# Fitting a nanobody to a nucleoid-associated protein

How do you grip a surface where charged, polar and oily side chains sit side by side? Covering a hydrophobic group is usually favorable, but taking water away from a charge is costly unless a partner replaces it. That is the problem on our target, a nucleoid-associated protein from the PVC group of bacteria, at a site made of strands and neighboring helices.

The target sequence: MANMLEQVKQAMQMRKEAKRLQAEVEKITFEYTNAGISCVARGDFSILSIKITPEALKEVAAGKPERFETMLHTVVNAALKGVRKQTQEAMSKLMKDSGMAGMFGGLG

The starting nanobody: QVQLVESGGGLVQAGGSLRLSCAVSGRTSSISVMGWFRQAPGKEREFVATIRGRTDIELYADSVKGRFTISRDTAKNMVFLQMNSLKIEDTALYYCAVGRPSSGLRLLSPDGYDYWGQGTQVTVSS

Predicted structure:
């Protein structure tokens, strides 16, 4: 059986790999742009930026915000969907390279 | 072919300011993202700031937010980094980098950028 020192070393290695995977996820970005609205999401599902052109705000300035609100909602969700796909692909690759893919594939 | 030439580095006291410039030349029509990275001795190249050419979205590393500002002059194909309130830990070789649309999905990482300058040294003294 493994001694206490070997178990501590194994736990430290697993923590190093988990930090490496998190760092790789945080490098992933996805931008979606439509109707003068742009959104950048990161692999941890945070929103890094939203940019809106003056043209996209004209109806809002005239007191008619409904189309803008619909497009903003659409653009944000599209950015999150895109980054989710990119993150899933990156996580699959990293887990395959580390030999963990078979274990998680059995769970889910 | 795309060429990048950085300038504006130097020695500056902590609390001071510097403005870096990057001249981008060659076949620039496919360039959609422009950024700054830095590398201190013994460390990996790290993200500083980036600007998207079509949307002007600016992204900054947490360590430089509020102190550094990226900008560009499209007519002159120039990218700038205004660095204020400089700290000793800002000492590094600063690289300008640009990328094509297909590479822009990794904006915060060096592997999202296709062309690189040779760097300009920034040294911050106490």
């Amino acid at each position: 059986m493994a001694n206490m020192l070997e178990q501590v070393k194994q736990a430290m290695q697993m923590r190093k790999e988990a930090k490496r995977l998190q760092a790789e996820v945080e490098k992933i970005t996805f931008e979606y742009t439509n109707a003068g609205i742009s959104c950048v999401a990161r692999g941890d599902f945070s929103i890094l930026s939203i940019k809106i052109t003056p043209e996209a705000l004209k109806e809002v300035a005239a007191g008619k915000p409904e189309r803008f609100e619909t497009m903003l909602h659409t653009v944000v969700n599209a950015a999150l969907k895109g980054v989710r796909k990119q993150t899933q692909e990156a996580m699959s690759k990293l887990m395959k390279d580390s030999g963990m893919a078979g274990m998680f594939g059995g769970l889910g | 072919q795309v060429q990048l030439v950085e300038s504006g580095g130097g020695l500056v006291q902590a609390g001071g300011s510097l403005r870096l410039s990057c001249a981008v030349s060659g076949r620039t029509s496919s360039i959609s993202v422009m950024g700054w990275f830095r590398q201190a001795p013994g460390k990996e190249r790290e993200f500083v700031a980036t600007i998207r050419g079509r949307t002007d979205i600016e992204l900054y590393a947490d360590s430089v937010k509020g102190r550094f500002t990226i900008s560009r002059d499209t007519a002159k194909n120039m990218v700038f980094l205004q660095m204020n309130s400089l700290k000793i830990e800002d000492t590094a070789l600063y690289y300008c980098a640009v990328g094509r649309p297909s590479s822009g999905l990794r904006l915060l990482s060096p592997d999202g950028y296709d062309y690189w300058g040779q760097g300009t040294q920034v040294t911050v003294s106490s």

We number each chain sequentially, without an antibody numbering scheme. The structures and binding effects here are a prediction model's presumably sensible guesses, and none has been measured.

At the start, the binder's CDR2 lies against the strands: Arg52 and Thr55 engage target Glu31, while Ile57 and Leu59 supply hydrophobic contacts. In CDR3, the backbone hydrogen-bonds to target Thr29, Leu105 rests against target Phe30 and Gln86, and Arg106 pairs with target Glu24. Each variant is made from the running best and compared with it.

## 1. R52F/I57D

R52F/I57D gives a large predicted loss, with no reliable binding pose. Binder Arg52 forms a salt bridge with target Glu31, and Ile57 lies against target Glu31, Ser38, Val40 and Lys51. Phenylalanine cannot keep that bridge, and aspartate may repel the glutamate, but we cannot separate their effects.

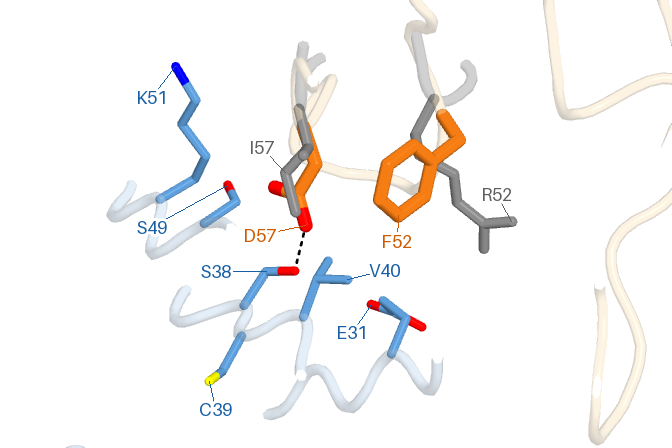
R52F/I57D near target Glu31, Val40 and Lys51, with old side chains gray, new ones orange and target residues blue. In every panel, a dashed line is a polar contact in that particular model; the discussion ignores those that don't recur across predictions.

## 2. D56Q

With D56Q, predicted binding is essentially unchanged. Either side chain at this CDR2 position only grazes target Lys51, so the negative charge seems to contribute little. We keep the starting design.

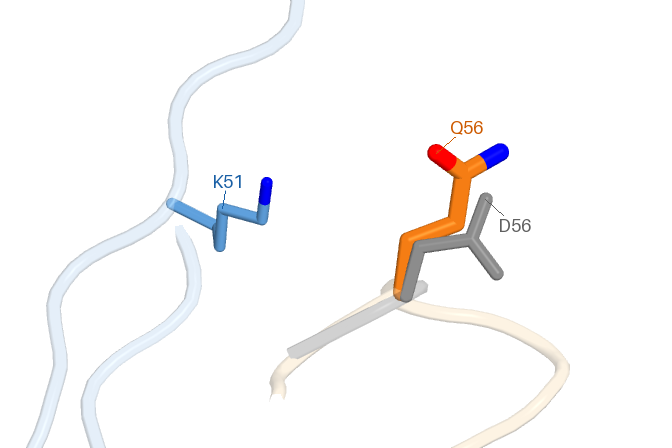
D56Q beside target Lys51.

## 3. L107Y

L107Y brings a predicted loss. Binder Leu107, in CDR3, has a backbone hydrogen bond to target Thr29, and with tyrosine the pose becomes uncertain. Tyrosine offers the same backbone, so perhaps its bulky ring keeps the loop from settling.

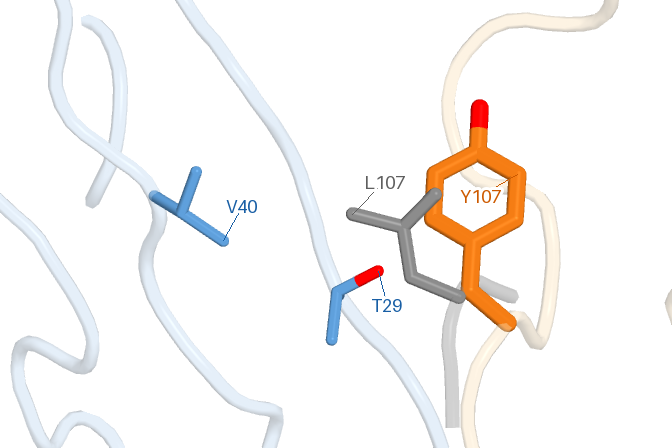
L107Y with target Thr29 and Val40.

## 4. R106Q/L107Y

For R106Q/L107Y, the predicted loss is large, and the binder cannot be placed reliably. Neutral glutamine gives up the salt bridge from binder Arg106 to target Glu24. Since the tyrosine alone costs less, we can infer that the arginine matters.

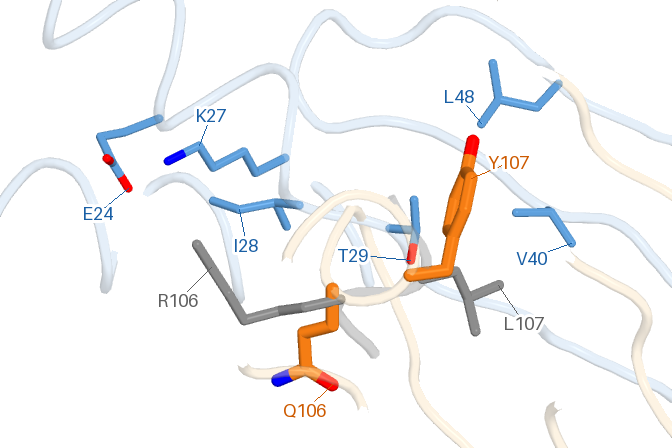
R106Q/L107Y laid onto the earlier design's pose, near target Glu24, Lys27 and Thr29.

## 5. I57K

I57K produces a large predicted loss. The binder's isoleucine covers target Val40 and reaches Lys51, whereas the lysine variant has no dependable pose. A charge here probably pays for shedding water, and may also be repelled by that target lysine.

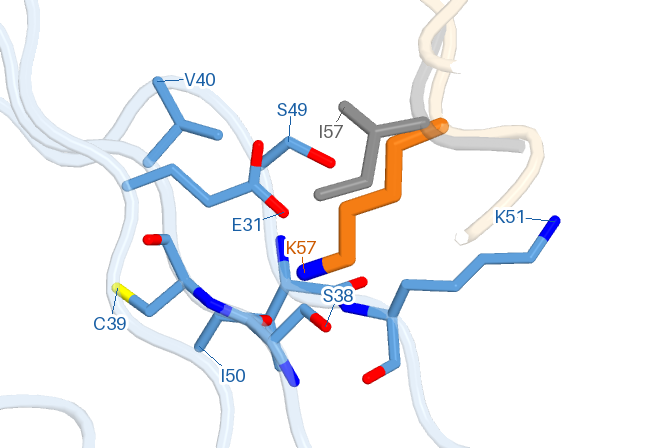
I57K laid onto the earlier design's pose, among target Glu31, Val40 and Lys51.

## 6. L59F

L59F comes out as a large predicted loss. Binder Leu59, in CDR2, nestles against target Leu48, and phenylalanine leaves the pose unresolved. Both are hydrophobic, so the trouble may be the ring's size and flat shape.

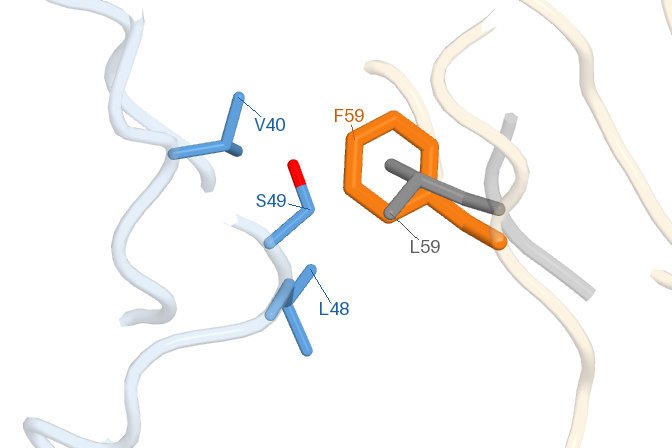
L59F with target Val40, Leu48 and Ser49.

## 7. L59M

The swap L59M leads to a large predicted loss, with no trustworthy pose. Methionine is near leucine in size, but unbranched and more flexible. The contact with target Leu48 appears to favor leucine's particular shape.

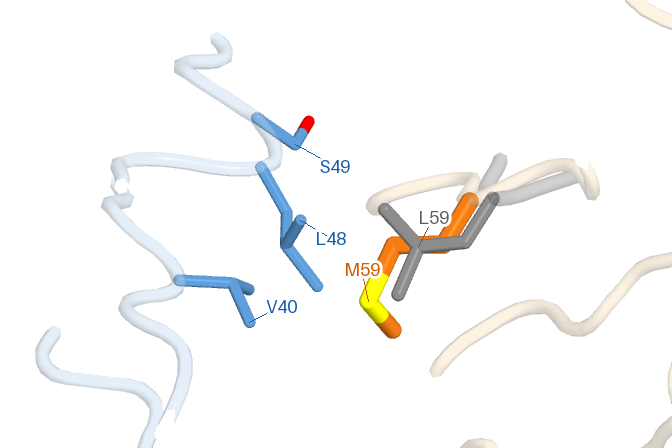
L59M with target Val40, Leu48 and Ser49.

## 8. L59T/S109R

Together, L59T/S109R cause a large predicted loss and leave the binder's placement in doubt. Threonine may be too short and polar for target Leu48. Binder Ser109, in CDR3, rests against target Lys27, so arginine could bring like charges together. Either swap could be responsible.

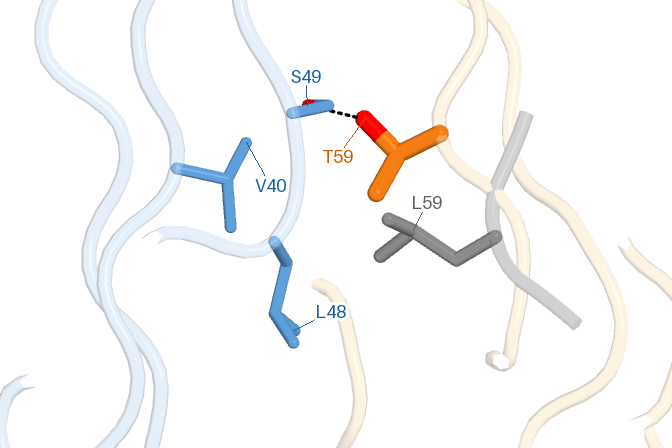
The L59T swap near target Val40, Leu48 and Ser49.

## 9. L107F/S109V

From L107F/S109V we get a large predicted loss and no convincing pose. Binder Leu107 and Ser109 meet target Thr29 and Lys27, respectively, and both replacements add bulk. Crowding would fit the earlier variants at these positions, though neither swap is isolated.

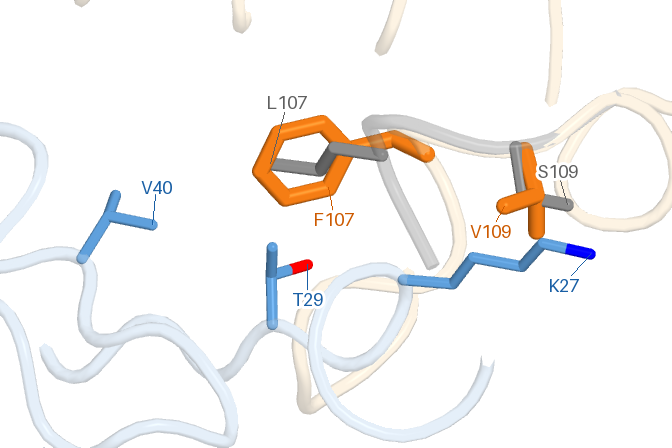
L107F/S109V laid onto the earlier design's pose, with target Lys27, Thr29 and Val40.

## 10. R52H/I57Q

R52H/I57Q registers a predicted loss, with an uncertain pose. Histidine, shorter than arginine and mostly neutral, is probably a poorer partner for target Glu31, while glutamine brings a polar amide toward target Val40. We cannot say which matters more.

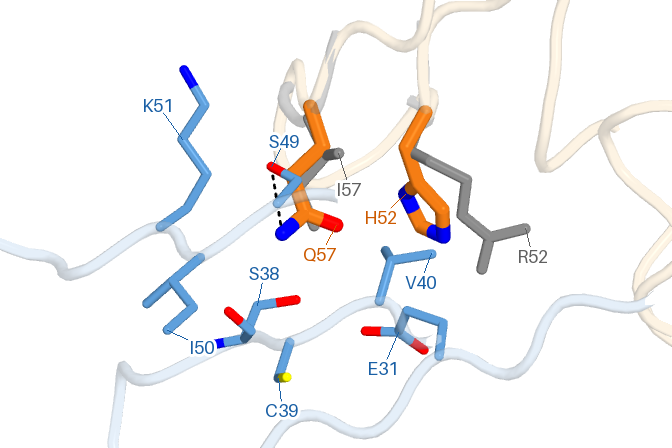
R52H/I57Q near target Glu31, Ser38, Val40 and Lys51.

## 11. G104K

G104K leaves predicted binding about level. The binder's CDR3 glycine only brushes target Thr29, while the lysine makes a backbone hydrogen bond to it. Binder Asp56 also gains a backbone hydrogen bond to target Lys51. These bring no clear benefit, and the starting design remains the running best.

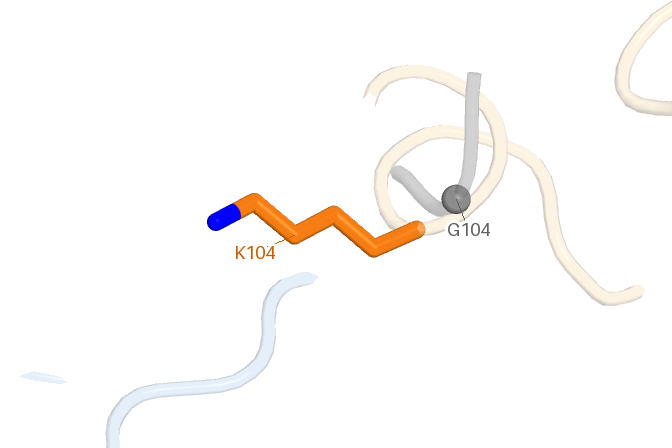
G104K, with no target residue near enough to draw.

## 12. G53V

G53V yields a predicted gain and becomes the running best. Neither glycine nor valine at this CDR2 position touches the target consistently. Nearby, binder Asp56 gains a backbone hydrogen bond to target Lys51, while Thr55 and Ile57 lose their packing against target Ser38. Valine may restrict the loop usefully, but the contacts do not explain the result.

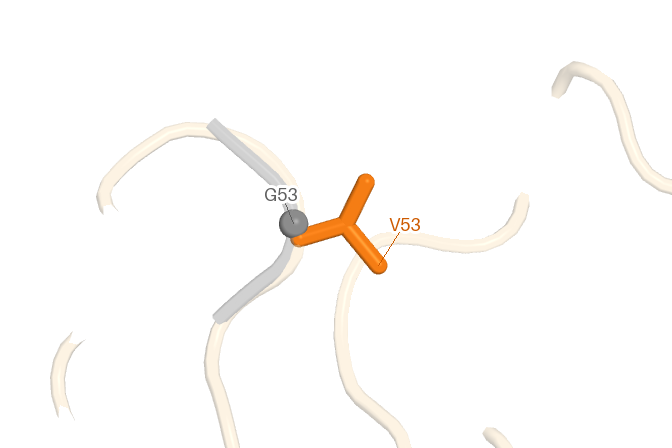
G53V, with no target residue close enough to show.

## 13. R106D/L108Y

R106D/L108Y results in a large predicted loss, without a reliable pose. Binder Arg106 bridges to target Glu24 while lying against the like-charged Lys27, and binder Leu108 covers target Thr29. Aspartate might suit that lysine but would repel the glutamate, and tyrosine may crowd the threonine. Their shares of the loss are unknown.

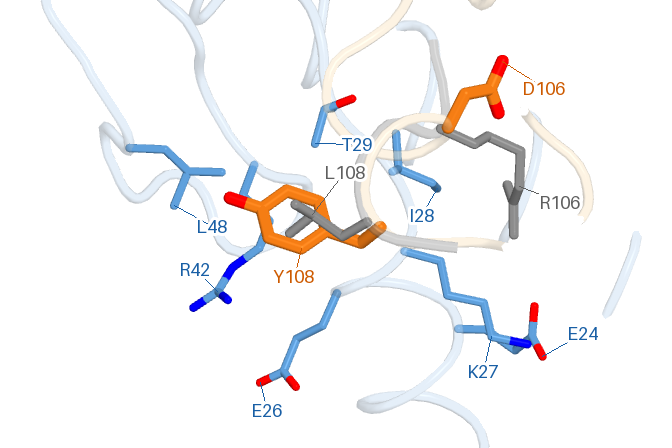
R106D/L108Y laid onto the earlier design's pose, near target Glu24, Lys27 and Thr29.

## 14. D56H

D56H makes no appreciable difference to the prediction, so we do not keep it. The backbone hydrogen bond to target Lys51 fades to a glancing contact. Perhaps in compensation, binder Arg52 and Ile57 gain packing against target Glu31, and binder Thr55 against target Ser38.

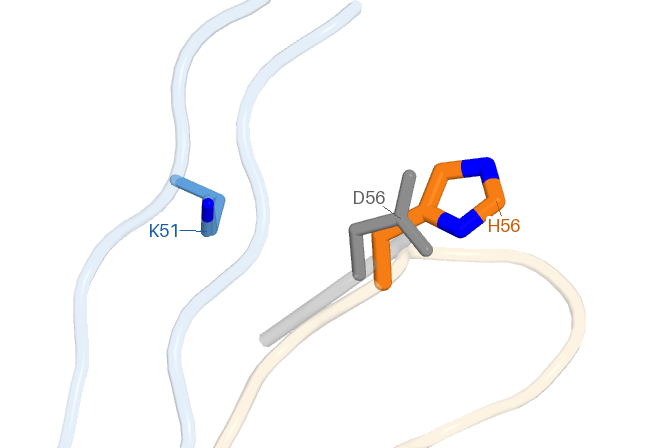
D56H beside target Lys51.

## 15. T55S/D56H

T55S/D56H delivers a predicted gain, and both swaps join Val53 in the running best. Going in, binder Thr55 only skims the target; Ser55 hydrogen-bonds to target Glu31. His56 again loses the bond to target Lys51, but binder Arg52 adds packing against target Glu31, and Ile57 against target Ser38 and Cys39.

Since D56H alone is neutral, the gain points to serine, by itself or with histidine. Dropping threonine's methyl group may let the hydroxyl approach the carboxylate more easily.

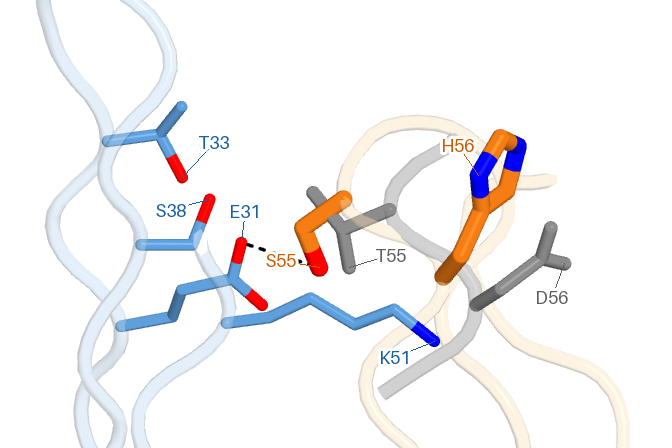
T55S/D56H with target Glu31, Thr33, Ser38 and Lys51.

## 16. S55G

With S55G, we see a large predicted loss. The hydrogen bond to target Glu31 disappears, and glycine makes no lasting contact. Binder Ile57 also loses target Cys39 and Ser49, and Leu107 its packing against target Thr29. The hydroxyl probably anchors the loop, and glycine's flexibility may add to the cost.

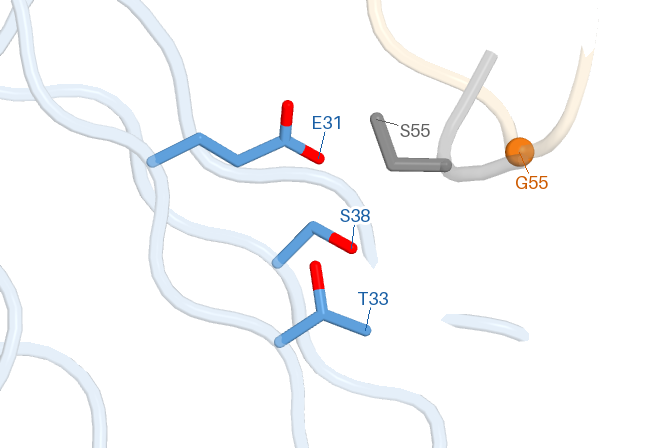
S55G near target Glu31, Thr33 and Ser38.

## 17. P110D

The prediction for P110D is roughly neutral. Neither residue at this CDR3 position has a persistent target contact, which may explain the tolerance. Binder Arg106 comes close to the positive target Lys27, and we keep proline.

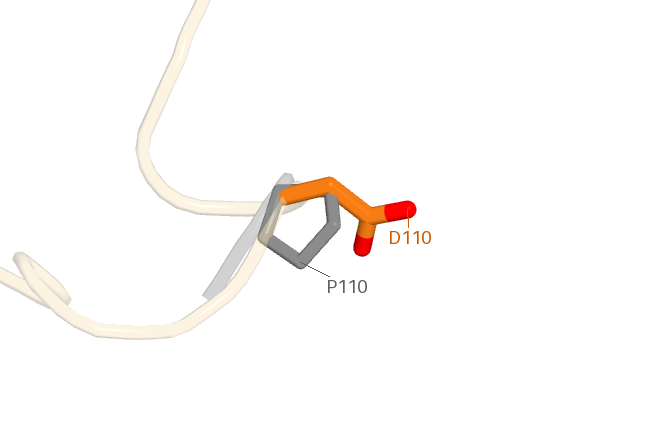
P110D, with no target residue within drawing range.

## 18. V33N

V33N gives a predicted gain and enters the running best. This CDR1 position makes no consistent target contact as either valine or the more polar asparagine. An indirect effect on the binder's loops is possible, but the contacts offer no explanation.

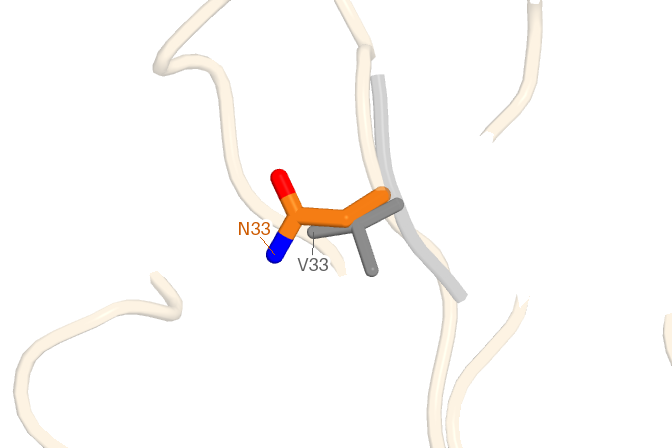
V33N, with no target residue near enough to appear.

## 19. L59M

On this background, L59M shows a predicted loss, and leucine stays. Methionine keeps the contact with target Leu48 and also reaches Val40, but binder Leu107 loses its packing against target Thr29. As in variant 7, shape seems to count for more than reach.

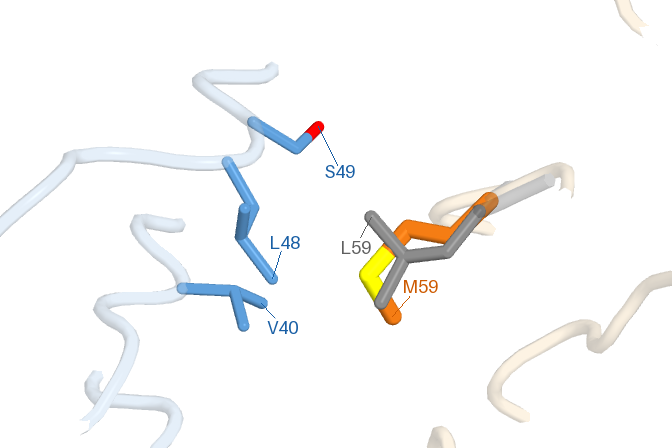
L59M beside target Val40, Leu48 and Ser49.

## What this target wants

The overall best design carries V33N/G53V/T55S/D56H, a large predicted gain over the start, and its interface is modelled with confidence.

Its sequence: QVQLVESGGGLVQAGGSLRLSCAVSGRTSSISNMGWFRQAPGKEREFVATIRVRSHIELYADSVKGRFTISRDTAKNMVFLQMNSLKIEDTALYYCAVGRPSSGLRLLSPDGYDYWGQGTQVTVSS

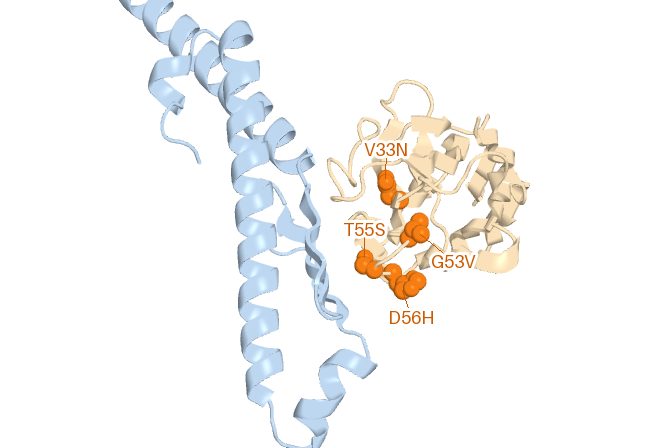
The whole final complex, with the target pale blue, the binder pale orange and side chains that differ from the start as orange spheres.

In the binder's CDR2, the predictions favor Arg52 and a small hydroxyl side chain, Ser55, as partners for target Glu31. Beside them they favor branched hydrophobic residues: Ile57 over the patch around target Val40, and Leu59 against target Leu48.

In CDR3, they favor keeping Arg106 paired with target Glu24, and Leu107 against target Thr29. The modelled loop also makes backbone hydrogen bonds to target Thr29 and Glu31, with Leu105 against target Phe30 and Gln86, Leu108 against Thr29, and Ser109 against Lys27, though these side chains are never varied alone.

The predictions disfavor charge at binder position 57, glycine at 55, aromatic rings at 107, and even conservative replacements for Leu59. They leave room at 56, 104 and 110, and they favor Asn33 and Val53, so positions that make no direct contact deserve attention too.